Side-chain swaps in a minibinder against a viral terminase

The target was a terminase from a viral metagenome, with the sequence: MDIAKLQEKLLKQNDWLFMKLSEQKKLVIDSAQTEHDYRIAVAIKVLELRSEGVPVTIISDITRGDKVIANLKLQRDIARGMSDSCNQAIQAIRASMSGLQSLISRDKEAMKLI

The 91-residue minibinder began as: MSFEISIETLRRARRLLPDEIPDRLSDEEREEVGRAGEAVIQHYEETGDYDVAASYVEKIAAILLAADEGASPAEIRRRLEALRRAARRAQ

The two are predicted to dock like this:
Amino acid sequence: MDIAKLQEKLLKQNDWLFMKLSEQKKLVIDSAQTEHDYRIAVAIKVLELRSEGVPVTIISDITRGDKVIANLKLQRDIARGMSDSCNQAIQAIRASMSGLQSLISRDKEAMKLI
Amino acid sequence: MSFEISIETLRRARRLLPDEIPDRLSDEEREEVGRAGEAVIQHYEETGDYDVAASYVEKIAAILLAADEGASPAEIRRRLEALRRAARRAQ
């Protein structure tokens, strides 16, 4: 692959990197918000069950089985996974760009020797 | 503002702590917990400050769960101090 083709690939990777960076902010905010929602919903449920006299030994089981709590946990786990996946994509793109820059530098140095 | 916190939820939280862990609170600590809860409720009624109310509810629930799991009196007192500090922000 000639230097011009490598440079074109590097520019495309840079565009992709900026797209992922713009996505990252929203994903971090969504992850923080869903975590907060889950924690508060659990707290409210625990207080409700304790006020109704529910035996302490089964509060955790009831909370984990609650449809609303379970859905909030799922939403938290999904948002966390989306944020983590975006971070992994950013790291992969940066590694690809570093590799392309190394190949371009080596090809330019080889042209000087000739 | 994904979840509303009702005044009844705050009153429930204020009442439950002394009722559920009476052996771990002195009479003075019971009075302080009561005053802290009342300050949070009044602040929420006047301002709608969700962040203070949410912090209070979460801290009370965490203390009750820690007591259920056998947390030491020293750990309970540490958590109560954090609760009092959070409640002072309502004043």

All structures and binding outcomes described here were computed predictions, and none was measured.

The first variant swapped the binder's alanine 13 to phenylalanine, glutamate 20 to isoleucine, glutamate 58 to histidine and aspartate 68 to tyrosine. Ala13 had rested on target Leu47, Glu20 and Asp68 had formed salt bridges with target Arg50, and Glu58 another with target Arg39. The set was predicted to be very harmful. No reliable complex emerged, so no single swap could be blamed.

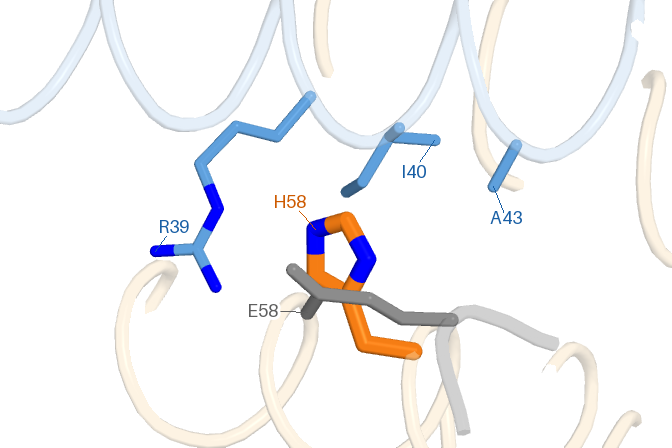
Glutamate 58 to histidine, with the old side chain in gray, the new in orange, and target Arg39, Ile40 and Ala43 in blue. The close-ups each come from a single predicted structure, whose polar contacts are dashed; a bond that most other predictions lack is treated as absent in the text.

Isoleucine 60 to threonine altered a helix 3 residue that only grazed target Leu47. This swap was predicted to be helpful, and the variant became the current lead. Threonine grazed the same leucine, while binder Glu20 stopped packing against target Arg50; neither observation explained the gain.

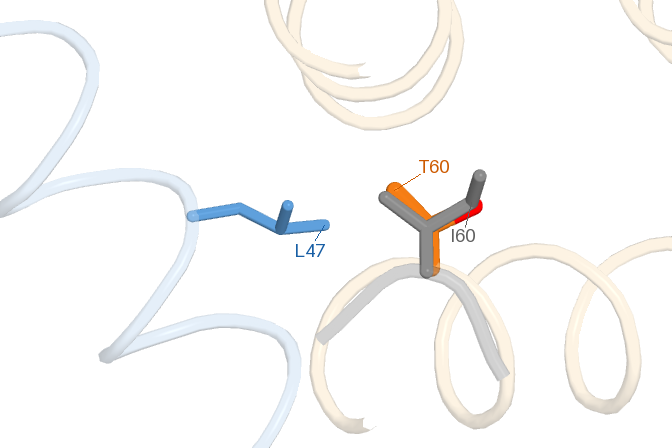
Isoleucine 60 to threonine, beside target Leu47.

The next variant combined methionine 1 to phenylalanine, valine 57 to isoleucine, glutamate 58 to tryptophan and aspartate 68 to asparagine. On the target, Met1 had brushed Asp37, Val57 had covered Ala43 and Leu47, and the acids had paired with Arg39 and Arg50. In the prediction this was severely harmful, leaving no dependable binding arrangement. Enlarging two neighbours on helix 3 may have crowded the interface.

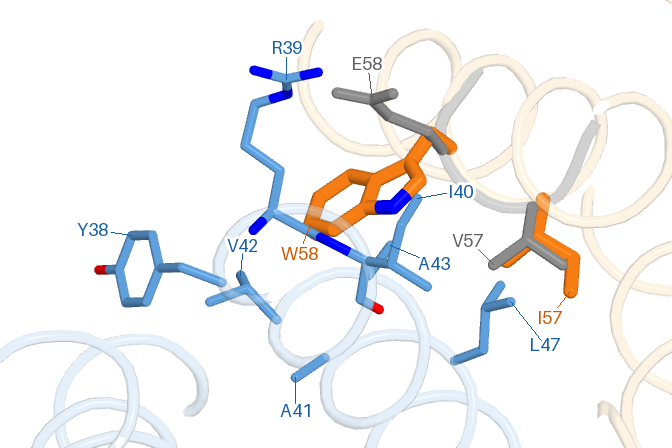
Glutamate 58 to tryptophan and valine 57 to isoleucine, overlaid on the earlier pose near target Arg39, Ile40, Ala43 and Leu47.

Leucine 16 to glutamine came with leucine 17, tyrosine 50 and valine 57 each to phenylalanine. Leu16 had lain against target Leu47, Arg50 and Ser51, Tyr50 had skimmed target His36 and Ile40, Val57 had met target Ala43 and Leu47, and Leu17 had lacked a steady partner. The computed effect was very harmful, and the binder could not be placed reliably. Lost hydrophobic packing at 16 or excess bulk at 57 were plausible causes.

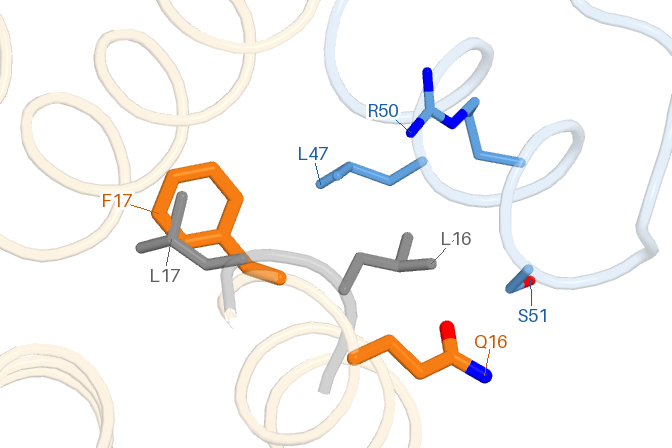
Leucine 16 to glutamine and leucine 17 to phenylalanine, overlaid on the earlier pose near target Leu47, Arg50 and Ser51.

Leucine 65 to isoleucine reshaped a helix 3 side chain resting on target Val46. It was predicted to be harmless but no improvement, and was not kept. Isoleucine preserved that contact. Binder Asp68 lost its salt bridge to target Arg50, suggesting that this pairing was dispensable.

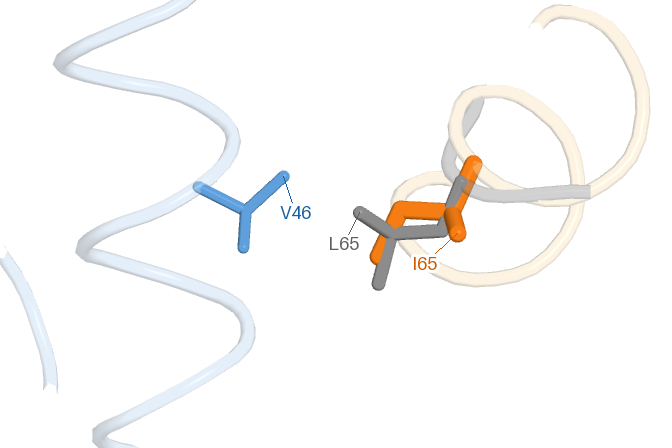
Leucine 65 to isoleucine, beside target Val46.

Leucine 65 to histidine put a polar ring in place of the same partner of target Val46. This too was modelled as harmless, and the current lead stood. Histidine made no lasting contact, so packing here probably contributed little.

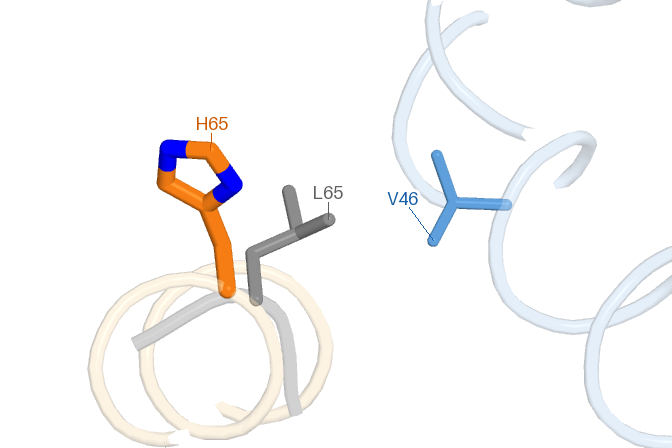
Leucine 65 to histidine, beside target Val46.

In helix 1, arginine 12 to leucine replaced a residue lying against target Glu48 and Ser51. The predicted effect was neutral, and arginine stayed. Leucine touched target Leu47 and Ser51, so nonpolar packing could apparently stand in for the charged side chain.

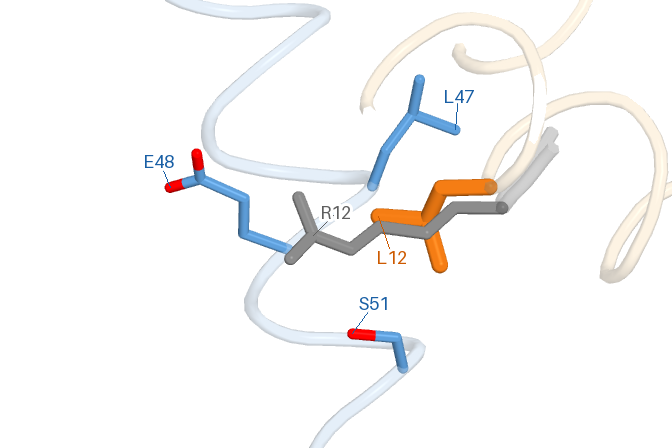
Arginine 12 to leucine, with target Leu47, Glu48 and Ser51.

Alanine 13 to leucine and leucine 65 to lysine changed residues touching target Leu47 and Val46, respectively. Together they were predicted to be very harmful. Leu13 still met target Leu47, Lys65 had no steady partner, and binder Arg12 and Leu16 lost their packing on target Ser51 and Arg50. Since histidine had shed the contact at 65 harmlessly, bulk at 13 may have displaced helix 1, although lysine's charge could also have mattered.

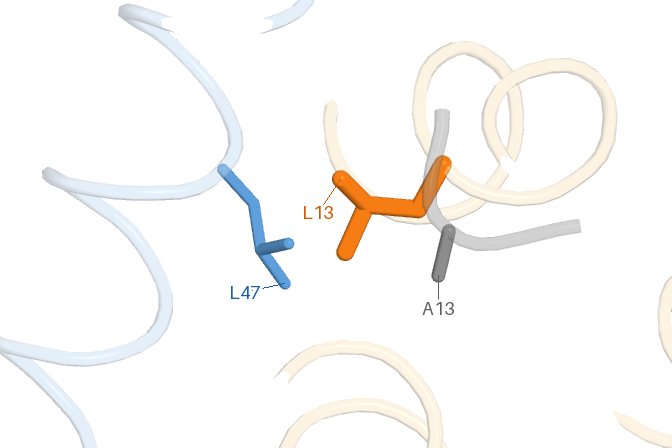
Alanine 13 to leucine, beside target Leu47.

Phenylalanine 3 to lysine was paired with glutamate 29 to aspartate. Phe3, in a loop, had packed against target Ala41, Val68 and Leu72, while Glu29 in helix 2 had no stable contact. Predicted to be helpful, both swaps entered the current lead. Lys3 only brushed target Gln33, but binder Tyr50 gained a hydrogen bond to target His36. Releasing the loop perhaps let the helices settle better, though neither swap was tested alone.

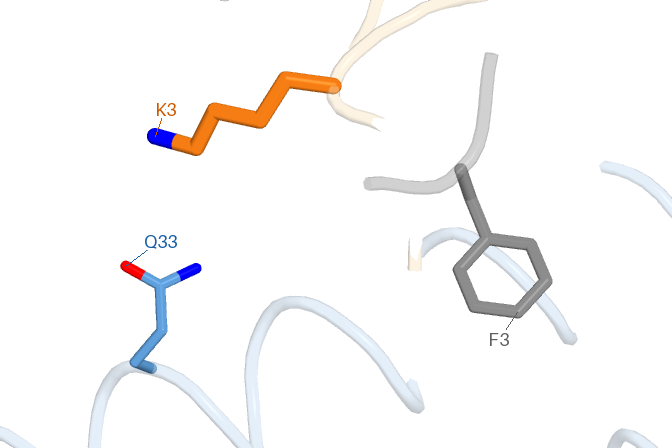
Phenylalanine 3 to lysine near target Gln33, with the old binder overlaid on the new pose.

Threonine 9 to tyrosine and alanine 61 to tryptophan followed. Thr9 had touched target Ile44, and Ala61 target Ala43 and Val46. The pair was computed to be highly harmful and gave no credible complex. Large rings probably could not fit where small residues had approached the target helix closely.

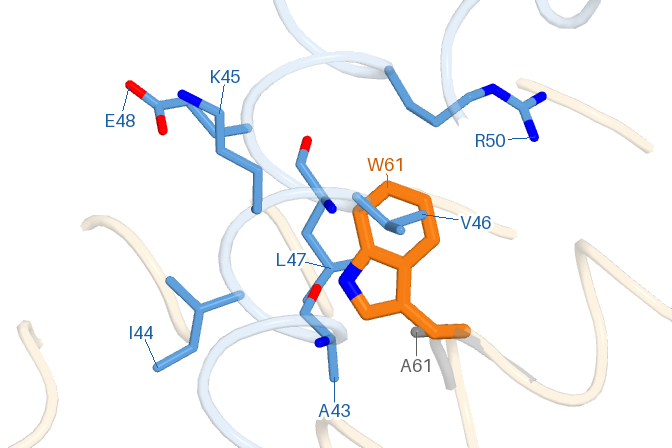
Alanine 61 to tryptophan, overlaid on the earlier pose near target Ala43, Val46 and Leu47.

Another variant joined isoleucine 5 to tyrosine with arginine 12 to histidine. Ile5 had lightly touched target Ile40 and Ile44, and Arg12 had leaned on target Glu48 and Ser51. The prediction was strongly harmful, with the binder's placement uncertain. Rings may have suited these sites less than aliphatic chains, but no contacts were available to confirm this.

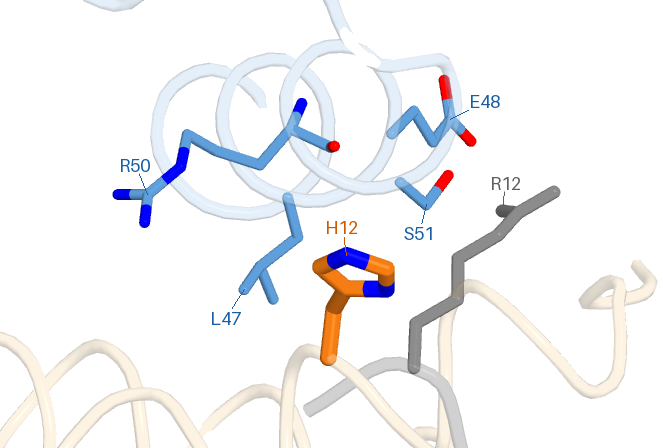
Arginine 12 to histidine, with target Leu47, Glu48, Arg50 and Ser51.

Leucine 64 to isoleucine concerned a helix 3 residue in faint contact with target Leu47 and Arg50. It was predicted to be harmless, leaving the current lead unchanged. Isoleucine also grazed target Val56. Binder Arg12 gained a hydrogen bond to target Ser51 as binder Asp68 lost its salt bridge, changes that may have offset each other.

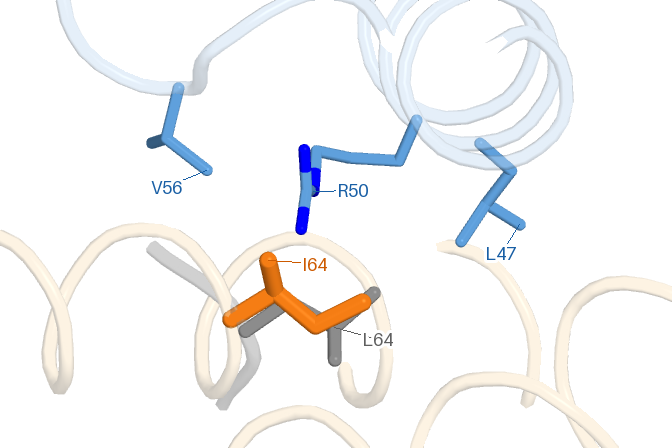
Leucine 64 to isoleucine, with target Leu47, Arg50 and Val56.

Lysine 3 to histidine, arginine 15 to alanine, alanine 54 to leucine and glutamate 58 to glutamine came together. Lys3 and Arg15 had skimmed target Gln33 and Ser51, respectively, Ala54 had sat on target Ile40, and Glu58 on target Arg39 and Ile40. This combination was modelled as very harmful. No trustworthy pose resulted, and crowding at 54 was only one possible cause.

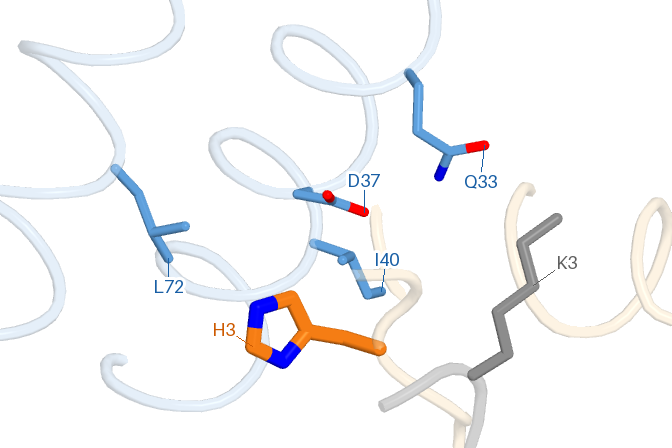
Lysine 3 to histidine, with target Gln33, Asp37, Ile40 and Leu72.

Isoleucine 7 to glutamate and leucine 16 to asparagine both fell in helix 1. Ile7 had made no steady contact, whereas Leu16 had spanned target Leu47, Arg50 and Ser51. The swaps were predicted to be severely harmful, and no reliable complex formed. As with glutamine earlier, a polar amide at 16 probably removed important hydrophobic packing.

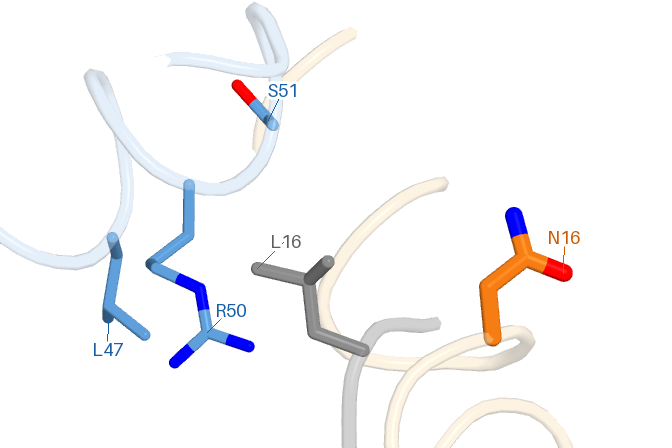
Leucine 16 to asparagine, overlaid on the earlier pose near target Leu47, Arg50 and Ser51.

Threonine 9 to methionine accompanied aspartate 68 to glutamate. Thr9 had met target Ile44, and Asp68 target Arg50 and Val56. A very harmful effect was predicted. Met9 reached target Leu47 and Glu48 instead, while Glu68 lay against target Val56 and Thr57 without a salt bridge. The longer side chains may have shifted the binder out of register.

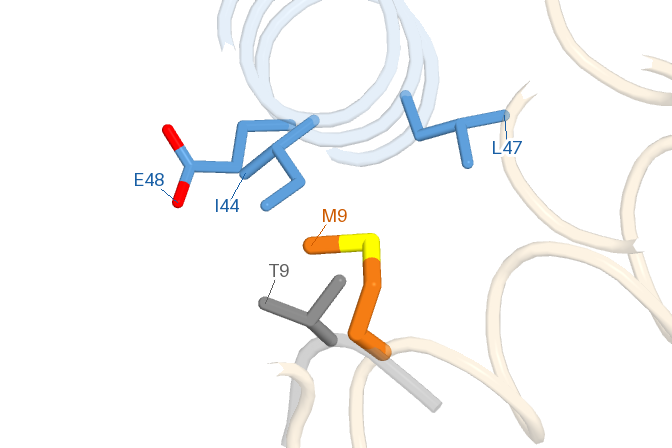
Threonine 9 to methionine, with target Ile44, Leu47 and Glu48.

Arginine 12 to alanine shortened the partner of target Glu48 and Ser51, and glutamate 58 to lysine reversed the charge paired with target Arg39. The computed result was again very harmful. Ala12 merely grazed target Ser51, Lys58 still lay against target Arg39 and Ile40, and binder Leu16 lost its packing on target Leu47. Charge repulsion and thinner helix 1 packing could both have contributed.

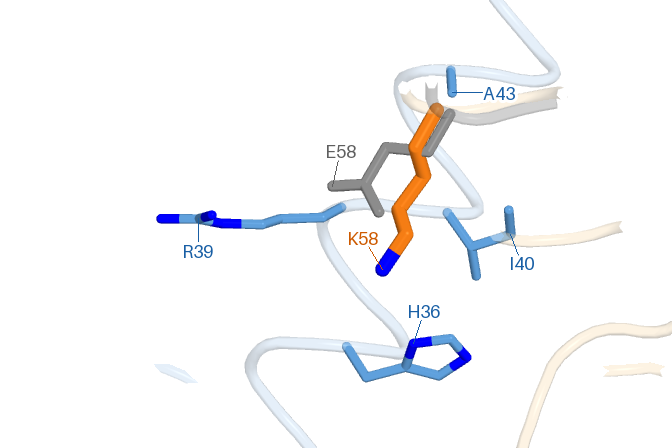
Glutamate 58 to lysine, with target His36, Arg39, Ile40 and Ala43.

Arginine 24 to tyrosine, glutamate 58 to leucine, leucine 64 to isoleucine and alanine 86 to valine were then combined. Arg24 and Ala86 had lacked steady contacts, Leu64 had brushed target Leu47 and Arg50, and Glu58 had paired with target Arg39 and touched target Ile40. The set was predicted to be helpful and was carried forward. Leu58 packed against both former partners without a salt bridge, Ile64 remained marginal, and Tyr24 and Val86 found no steady partner. Elsewhere, binder Ile5 gained packing on target Ile40, binder Arg12 hydrogen-bonded to target Ser51, and binder Asp68 lost its salt bridge. Leucine plausibly suited the nonpolar stem of target Arg39, but could not be credited alone.

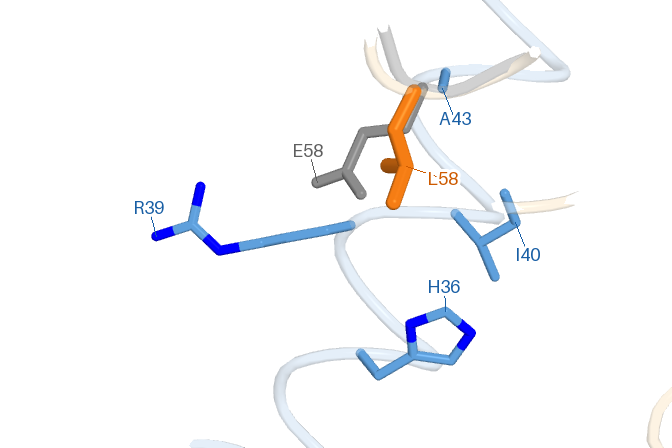
Glutamate 58 to leucine, with target His36, Arg39, Ile40 and Ala43.

That variant was the best overall, predicted to be far better than the starting design. It carried Lys3, Tyr24, Asp29, Leu58, Thr60, Ile64 and Val86, giving the sequence: MSKEISIETLRRARRLLPDEIPDYLSDEDREEVGRAGEAVIQHYEETGDYDVAASYVLKTAAIILAADEGASPAEIRRRLEALRRVARRAQ

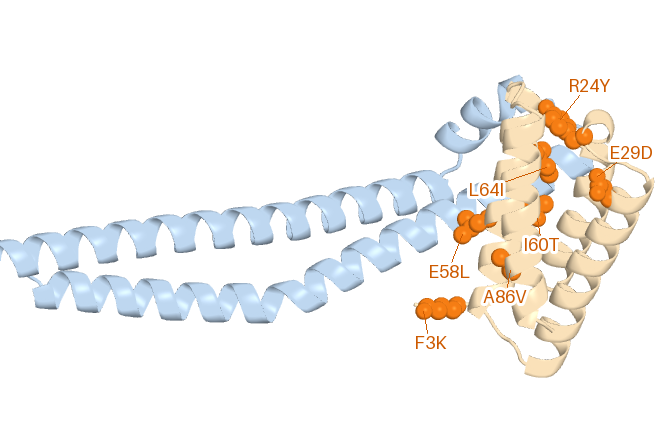
The final complex, with the target in pale blue, the binder in pale orange and side chains differing from the start as orange spheres.

Overall, the predictions favored close, largely nonpolar packing of binder helices 1 and 3 along the target helix from His36 to Ser51. In helix 1, this meant leucine at 16 against target Leu47, Arg50 and Ser51, arginine or leucine at 12, and small residues at 9 and 13 facing target Ile44 and Leu47. In helix 3, it meant compact Val57 and Ala61 around target Ala43, leucine at 58 over target Arg39 and Ile40, and Tyr50 hydrogen-bonded to target His36. Binder Glu20 retained a salt bridge to target Arg50, whereas those from 58 and 68 appeared dispensable, and positions 64 and 65 tolerated some change. The predictions disfavored bulk at binder positions 9, 13, 54, 57 and 61, polar residues at 16, positive charge at 58 and replacement of Asp68, although each of these cautions rested on variants with several swaps.